Minibinder variants against a Selenomonas sugar phosphotransferase

The target was protein-N(Pi)-phosphohistidine--sugar phosphotransferase from Selenomonas.

Target sequence, possibly a single domain: MKYSVTFTAIGNFALDLLKNRRSLIIFDKDVHYSYEDVVVSHTKGALNADICAGDRLTIAERTYTVSGVGADANVNLRESGHVTLHFVEEGSEAIVQPGEILLVGSGLPRVMVGDTLTIA

Starting minibinder, 94 residues: GRAQRLLRQLARNFRRAVKANSAGRSAVADLRKALADARAAEREVRRLGGASREVRSMANFSKDVLRHVEPFFGPESQRIIREIRRILRRILNS

A model of the two together, with the target as the first chain:
Amino acid sequence: MKYSVTFTAIGNFALDLLKNRRSLIIFDKDVHYSYEDVVVSHTKGALNADICAGDRLTIAERTYTVSGVGADANVNLRESGHVTLHFVEEGSEAIVQPGEILLVGSGLPRVMVGDTLTIA
Amino acid sequence: GRAQRLLRQLARNFRRAVKANSAGRSAVADLRKALADARAAEREVRRLGGASREVRSMANFSKDVLRHVEPFFGPESQRIIREIRRILRRILNS
Repeated sequence: MKYSVTFTAIGNFALDLLKNRRSLIIFDKDVHYSYEDVVVSHTKGALNADICAGDRLTIAERTYTVSGVGADANVNLRESGHVTLHFVEEGSEAIVQPGEILLVGSGLPRVMVGDTLTIA
Repeated sequence: GRAQRLLRQLARNFRRAVKANSAGRSAVADLRKALADARAAEREVRRLGGASREVRSMANFSKDVLRHVEPFFGPESQRIIREIRRILRRILNS
């Protein structure tokens, strides 16, 4: 288990970003940068090892494969629990941005307060 | 510190811009305030000879959020958001 957190709040516009941009921005609930409306807040986690391509990310009942890890993703996760999860279709040619993790899988996750996010 | 407070003010002005845009109202005035905050934060970082770790983290996070939300706005607002992002990248790289 590399990372394990629980969602504590869902910003008013976070699901719009997921639906329309296939992106979910997460961050530690205790880091108050005033962007709560556009992100999903989660409990403080410990990153026990760097996230790498091939890792499995699970949100509630859905599991995705990490296909790309941005240059800043691991540092951001370690420092403030911050990363953008970008959900792509199989065969996508999307280019990972520095603060992103690219995830390949079937469909978009359903995100609810109390759901867990794990990476292994 | 003052740069941290300015970046928080930027975030609050951006939050107002998002709300205005979602309600079908112009976001331009709030985005111009966020741009002024970004410019003031950059001036403060230059005056201090560089950004602290916390200021770098805030600038990095702000830049990423703005990138993802930018497409929800009209062209004038997008131009302002892109300018804010340029400033945040300069702070991050200072």

All structures and binding outcomes described here were computed, and none was measured.

The first mutant carried V65->R in binder helix 3, where the valine rested against the target's Y35. The modelled interaction got much weaker, and the starting sequence remained the working design. The binder could no longer be placed reliably, probably because a long, charged side chain did not suit a snug, nonpolar site.

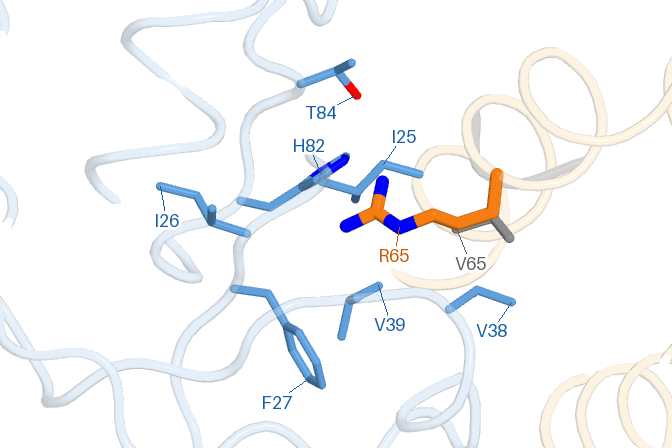
V65->R laid onto the earlier design's pose, with the old side chain gray, the new one orange and target residues, including I25, F27, V38 and V39, blue. In every panel, a dashed line is a polar contact in that particular model; the text goes by what most predictions agree on, which may be fewer bonds.

R53->N/V65->N replaced both an arginine that formed a salt bridge with target E79 and the valine beside target Y35. The pair was expected to hurt badly and was dropped. No dependable binding arrangement emerged. Burying a polar amide at 65 may have been costly, but its effect could not be separated from the loss of the arginine.

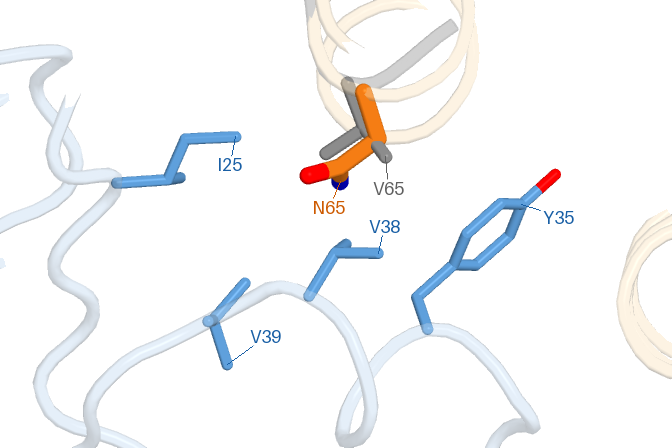
V65->N with target I25, Y35, V38 and V39.

In F72->L, the original helix 3 phenylalanine lay against target L17, N20 and R21. The modelled interaction got stronger, and this mutant became the working design. Leucine kept only the R21 contact. Elsewhere, binder F14 met target Y35, while binder E54 left target Y33. The smaller side chain may have let the binder settle differently, though the contacts did not clearly explain the gain.

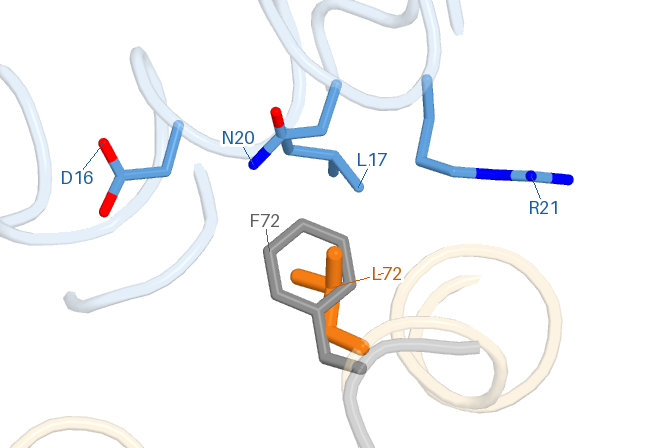
F72->L with target D16, L17, N20 and R21.

V65->Q put glutamine in place of the valine that had contacted target Y35. A far weaker interaction was predicted, so valine stayed. The mutant had no trustworthy position on the target. Since glutamine is uncharged, the result suggested that added polarity or length could upset this site even without a charge.

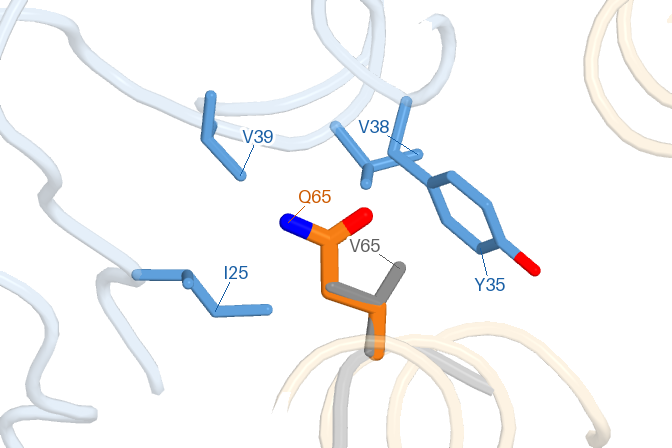
V65->Q with target I25, Y35, V38 and V39.

N60->R/D64->M changed two helix 3 residues: N60 hydrogen-bonded to target N76, and D64 leaned on target H82. Together they weakened the modelled interaction greatly, and neither was kept. R60 lay against target D72 and M64 against target T84 and G99, while binder H68 lost target I25. The new packing apparently did not make up for the original polar pairings.

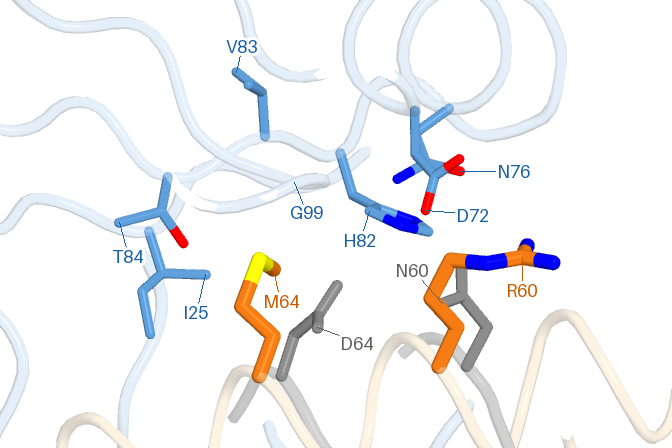
N60->R/D64->M with target D72, N76, H82, T84 and G99.

L92->R altered a helix 4 leucine that had no consistent contact with the target. Predicted binding stayed about the same, and the working design was retained. The arginine formed a salt bridge with target D72. Such pairs often add little when exposed to water, which may have been the case here.

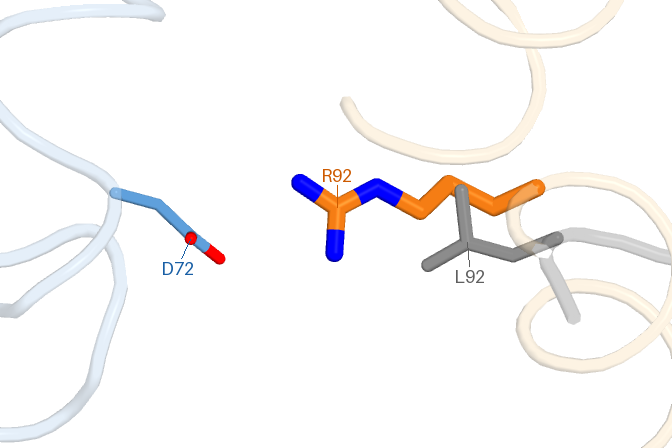
L92->R with target D72.

H68->A removed a helix 3 ring that touched target L17, I25 and T84 and hydrogen-bonded to target E100. This replacement was expected to help, and it joined L72 in the working design. Alanine touched only I25, and binder L72 now reached target L17. A small side chain probably let the helix sit more comfortably, outweighing the lost hydrogen bond.

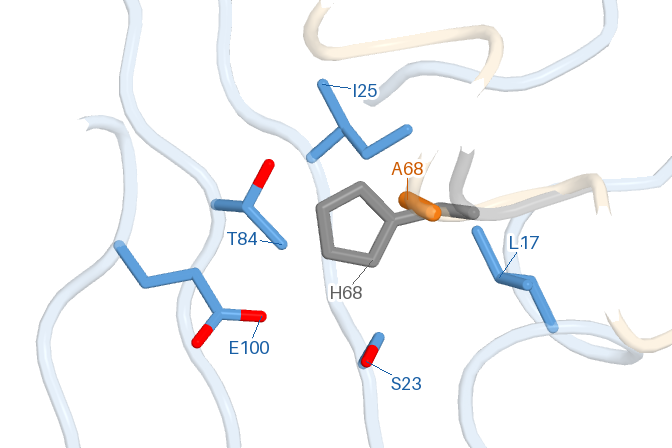
H68->A with target L17, S23, I25, T84 and E100.

E54->D shortened a helix 3 glutamate that, in the working design, again lay against target Y33. It made little difference to the modelled interaction and was not adopted. Aspartate only grazed Y33, and binder R8 lost a hydrogen bond to the backbone of target H32. Neither contact seemed to contribute much.

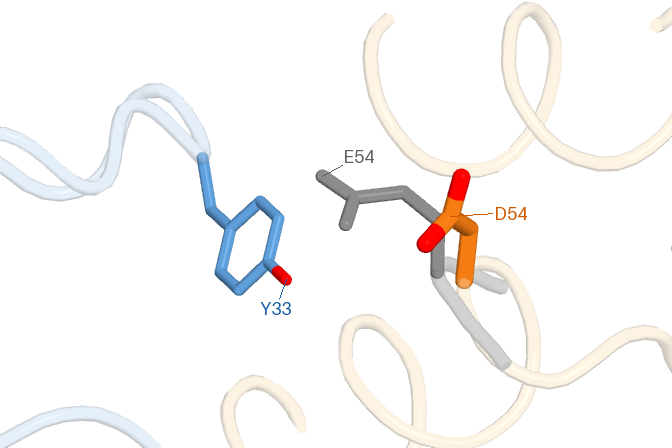
E54->D with target Y33.

F14->Y/A68->G combined a replacement in helix 1, where F14 touched target Y35, with one at the alanine against target I25. The modelled interaction became much weaker, and both were discarded. Y14 touched target Y35 and V38, binder V18 lost V38, and G68 merely brushed target L17. Glycine may have cost packing and helix stability, or tyrosine may have displaced V18; this mutant could not distinguish the two.

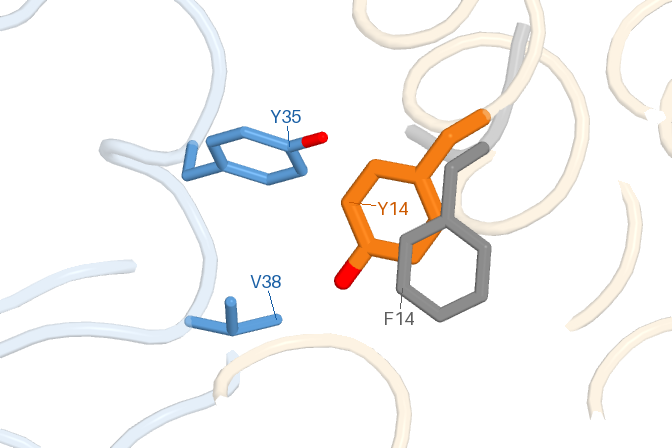
F14->Y with target Y35 and V38.

M58->Q exchanged a helix 3 methionine lying on target Y33. It was expected neither to help nor to hurt, so methionine remained. Glutamine preserved the packing and added a hydrogen bond to the Y33 backbone, while binder R8 lost its bond to target H32. Either side chain seemed able to cover the tyrosine.

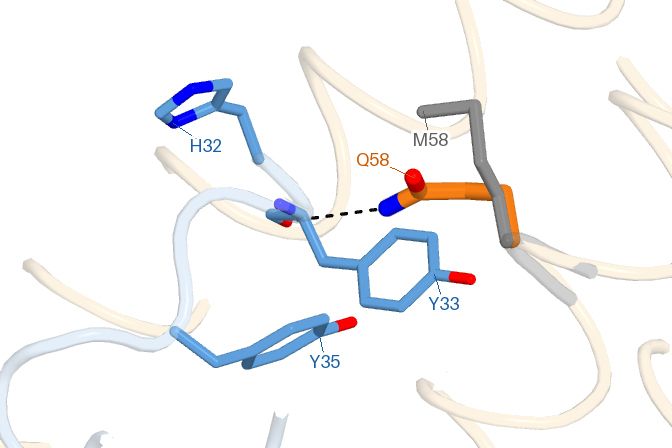
M58->Q with target H32, Y33 and Y35.

With A68->Y, an aromatic ring replaced the methyl group facing target I25. Predicted binding fell sharply, and alanine was retained. Tyrosine contacted target L17, R21, S23 and I25 and hydrogen-bonded to the S23 backbone, but binder V18 and L72 lost target V38 and R21, respectively. Its bulk probably won local contacts at the expense of the overall fit.

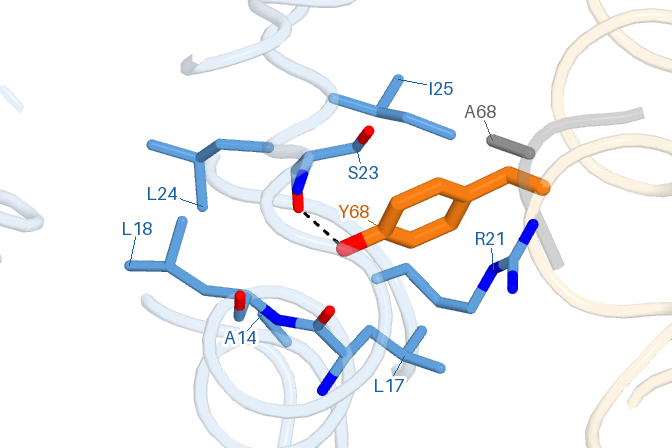
A68->Y with target L17, R21, S23 and I25.

D64->L replaced the aspartate that by then hydrogen-bonded to target H82. The change was expected to hurt considerably and was left out. Leucine found no steady partner, and the hydrogen bonds from binder N60 to target N76 and binder R8 to target H32 also disappeared. This suggested that H82 was better served by a polar neighbor.

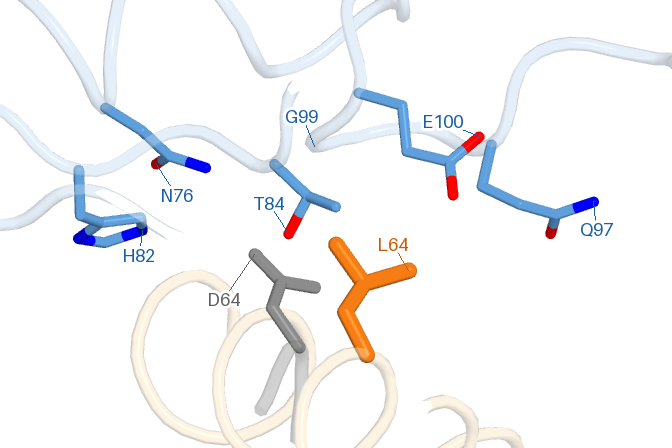
D64->L with target N76, H82, T84 and E100.

In helix 1, A11->L enlarged a residue nestled against target S34 and Y35. The modelled interaction got far weaker, so alanine stayed. Leucine touched only Y35, and binder V18, S62 and L72 lost their packing against target V38, Y35 and L17, respectively. Such widespread losses suggested that the larger side chain pushed the binder out of position.

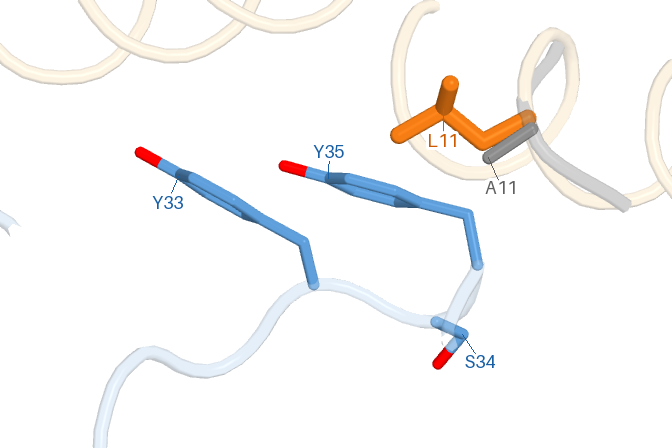
A11->L with target Y33, S34 and Y35.

L10->A/F61->V trimmed a helix 1 leucine that skimmed target Y35 and a helix 3 phenylalanine surrounded by target I25, F27, Y33, Y35 and H82. Predicted binding was essentially unchanged, and the pair was not carried forward. A10 made no lasting contact, while V61 kept all those partners except I25. Binder K63 gained a salt bridge with target D72, and binder A11 lost target S34. An aromatic ring at 61 appeared dispensable, at least in this combination.

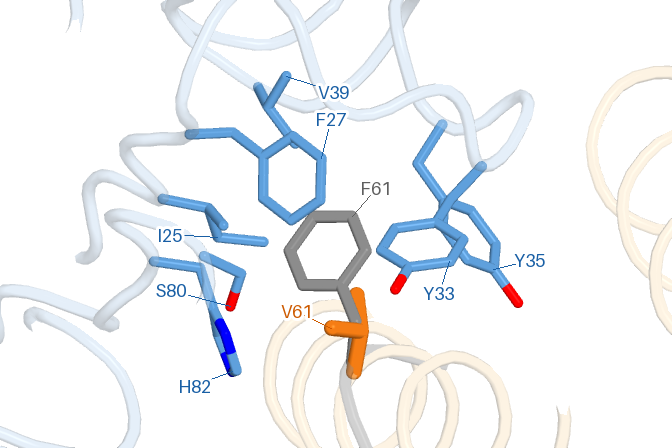
F61->V with target I25, F27, Y33, Y35 and H82.

V65->Y changed the valine now lying between target I25 and Y35. The result was a much weaker modelled interaction, and the working design stood. Tyrosine kept both partners and added target V38. Other contacts appeared, including a salt bridge from binder K19 to target D37, but binder F14 lost target Y35 and binder V18 lost target F13 and V38. The ring was probably too large to fit without shifting helix 1.

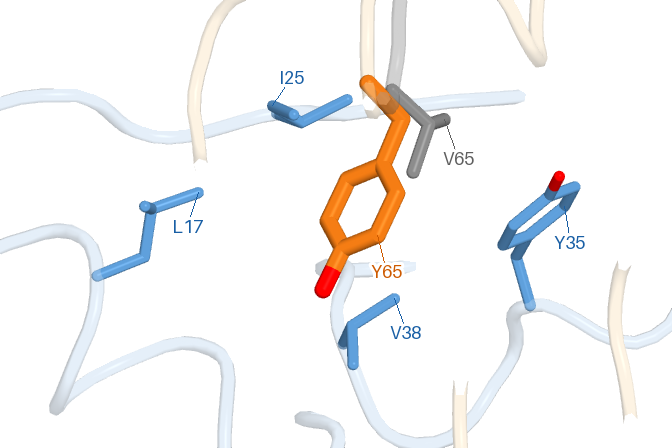
V65->Y with target L17, I25, Y35 and V38.

N60->Q/A68->I enlarged the asparagine bonded to target N76 and the alanine on target I25. This combination was expected to hurt a great deal and was set aside. Q60 scarcely reached target D72 and N76, while I68 touched target L17, S23, I25 and T84. Binder R8, V18 and L72 lost contacts with target H32, V38 and L17, respectively. Crowding at 68 would fit the tyrosine result there, although the missing N76 bond could also have mattered.

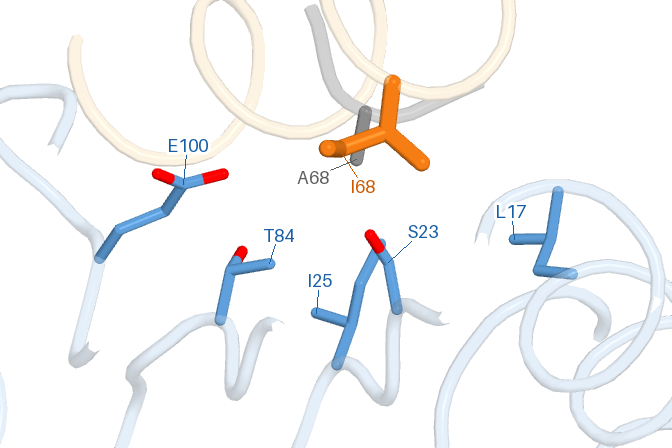
A68->I with target L17, S23, I25, T84 and E100.

F61->M/V69->Y replaced the phenylalanine among target I25, F27, Y33, Y35 and H82, along with a helix 3 valine touching target L17 and V38. The modelled interaction got stronger, and both entered the working design. M61 kept all of the ring's partners but I25. Y69 lay against target L17, I25 and V38 and hydrogen-bonded to the backbones of target F13 and V38. Binder R15 gained contacts with target S34 and Y35, and binder S57 with target Y33, while binder F14 and L72 lost target Y35 and L17, respectively. Tyrosine's mix of packing and backbone bonding was a plausible reason for the gain, but neither replacement was tested alone.

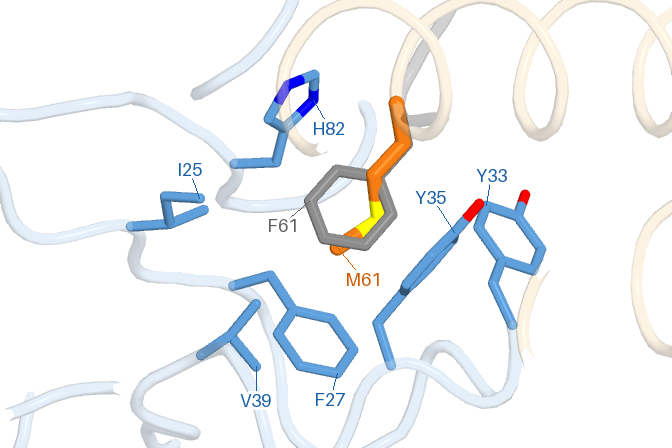
F61->M with target I25, F27, Y33, Y35 and H82.

The best design overall carried F61->M/H68->A/V69->Y/F72->L. Its interface was predicted with confidence, and its modelled interaction was far stronger than that of the start.

Final sequence: GRAQRLLRQLARNFRRAVKANSAGRSAVADLRKALADARAAEREVRRLGGASREVRSMANMSKDVLRAYEPLFGPESQRIIREIRRILRRILNS

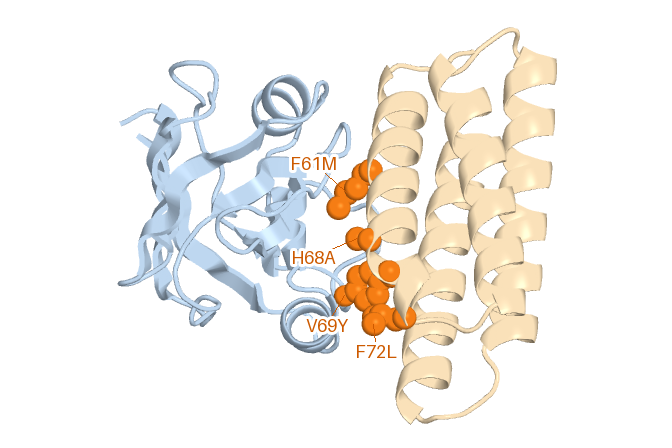
The whole final complex, with the target pale blue, the binder pale orange and side chains that differ from the start as orange spheres.

The predictions favored a binder whose helix 3 laid closely fitting nonpolar side chains against target I25, F27, Y33 and Y35. On the binder, that meant valine at 65, alanine at 68 and a hydrophobic residue at 61, where phenylalanine, valine and methionine each served in some combination. Leucine was preferred to phenylalanine at 72, and a backbone-bonding tyrosine at 69 was favored together with M61. Helix 1 did better with a small residue at 11, against target S34 and Y35.

Around this core, the predictions favored keeping binder D64 paired with target H82 and, less certainly, binder N60 with target N76. The best design also retained salt bridges from binder R15 to target D37 and binder R67 to target E100, though these were never varied. The replacements at 54, 58 and 92 offered little. The choices to avoid were polar or bulky residues at 65, bulk at 11 or 68, a nonpolar residue at 64 and possibly glycine at 68. Extra contacts from a larger side chain often came with weaker predicted binding when packing was lost elsewhere.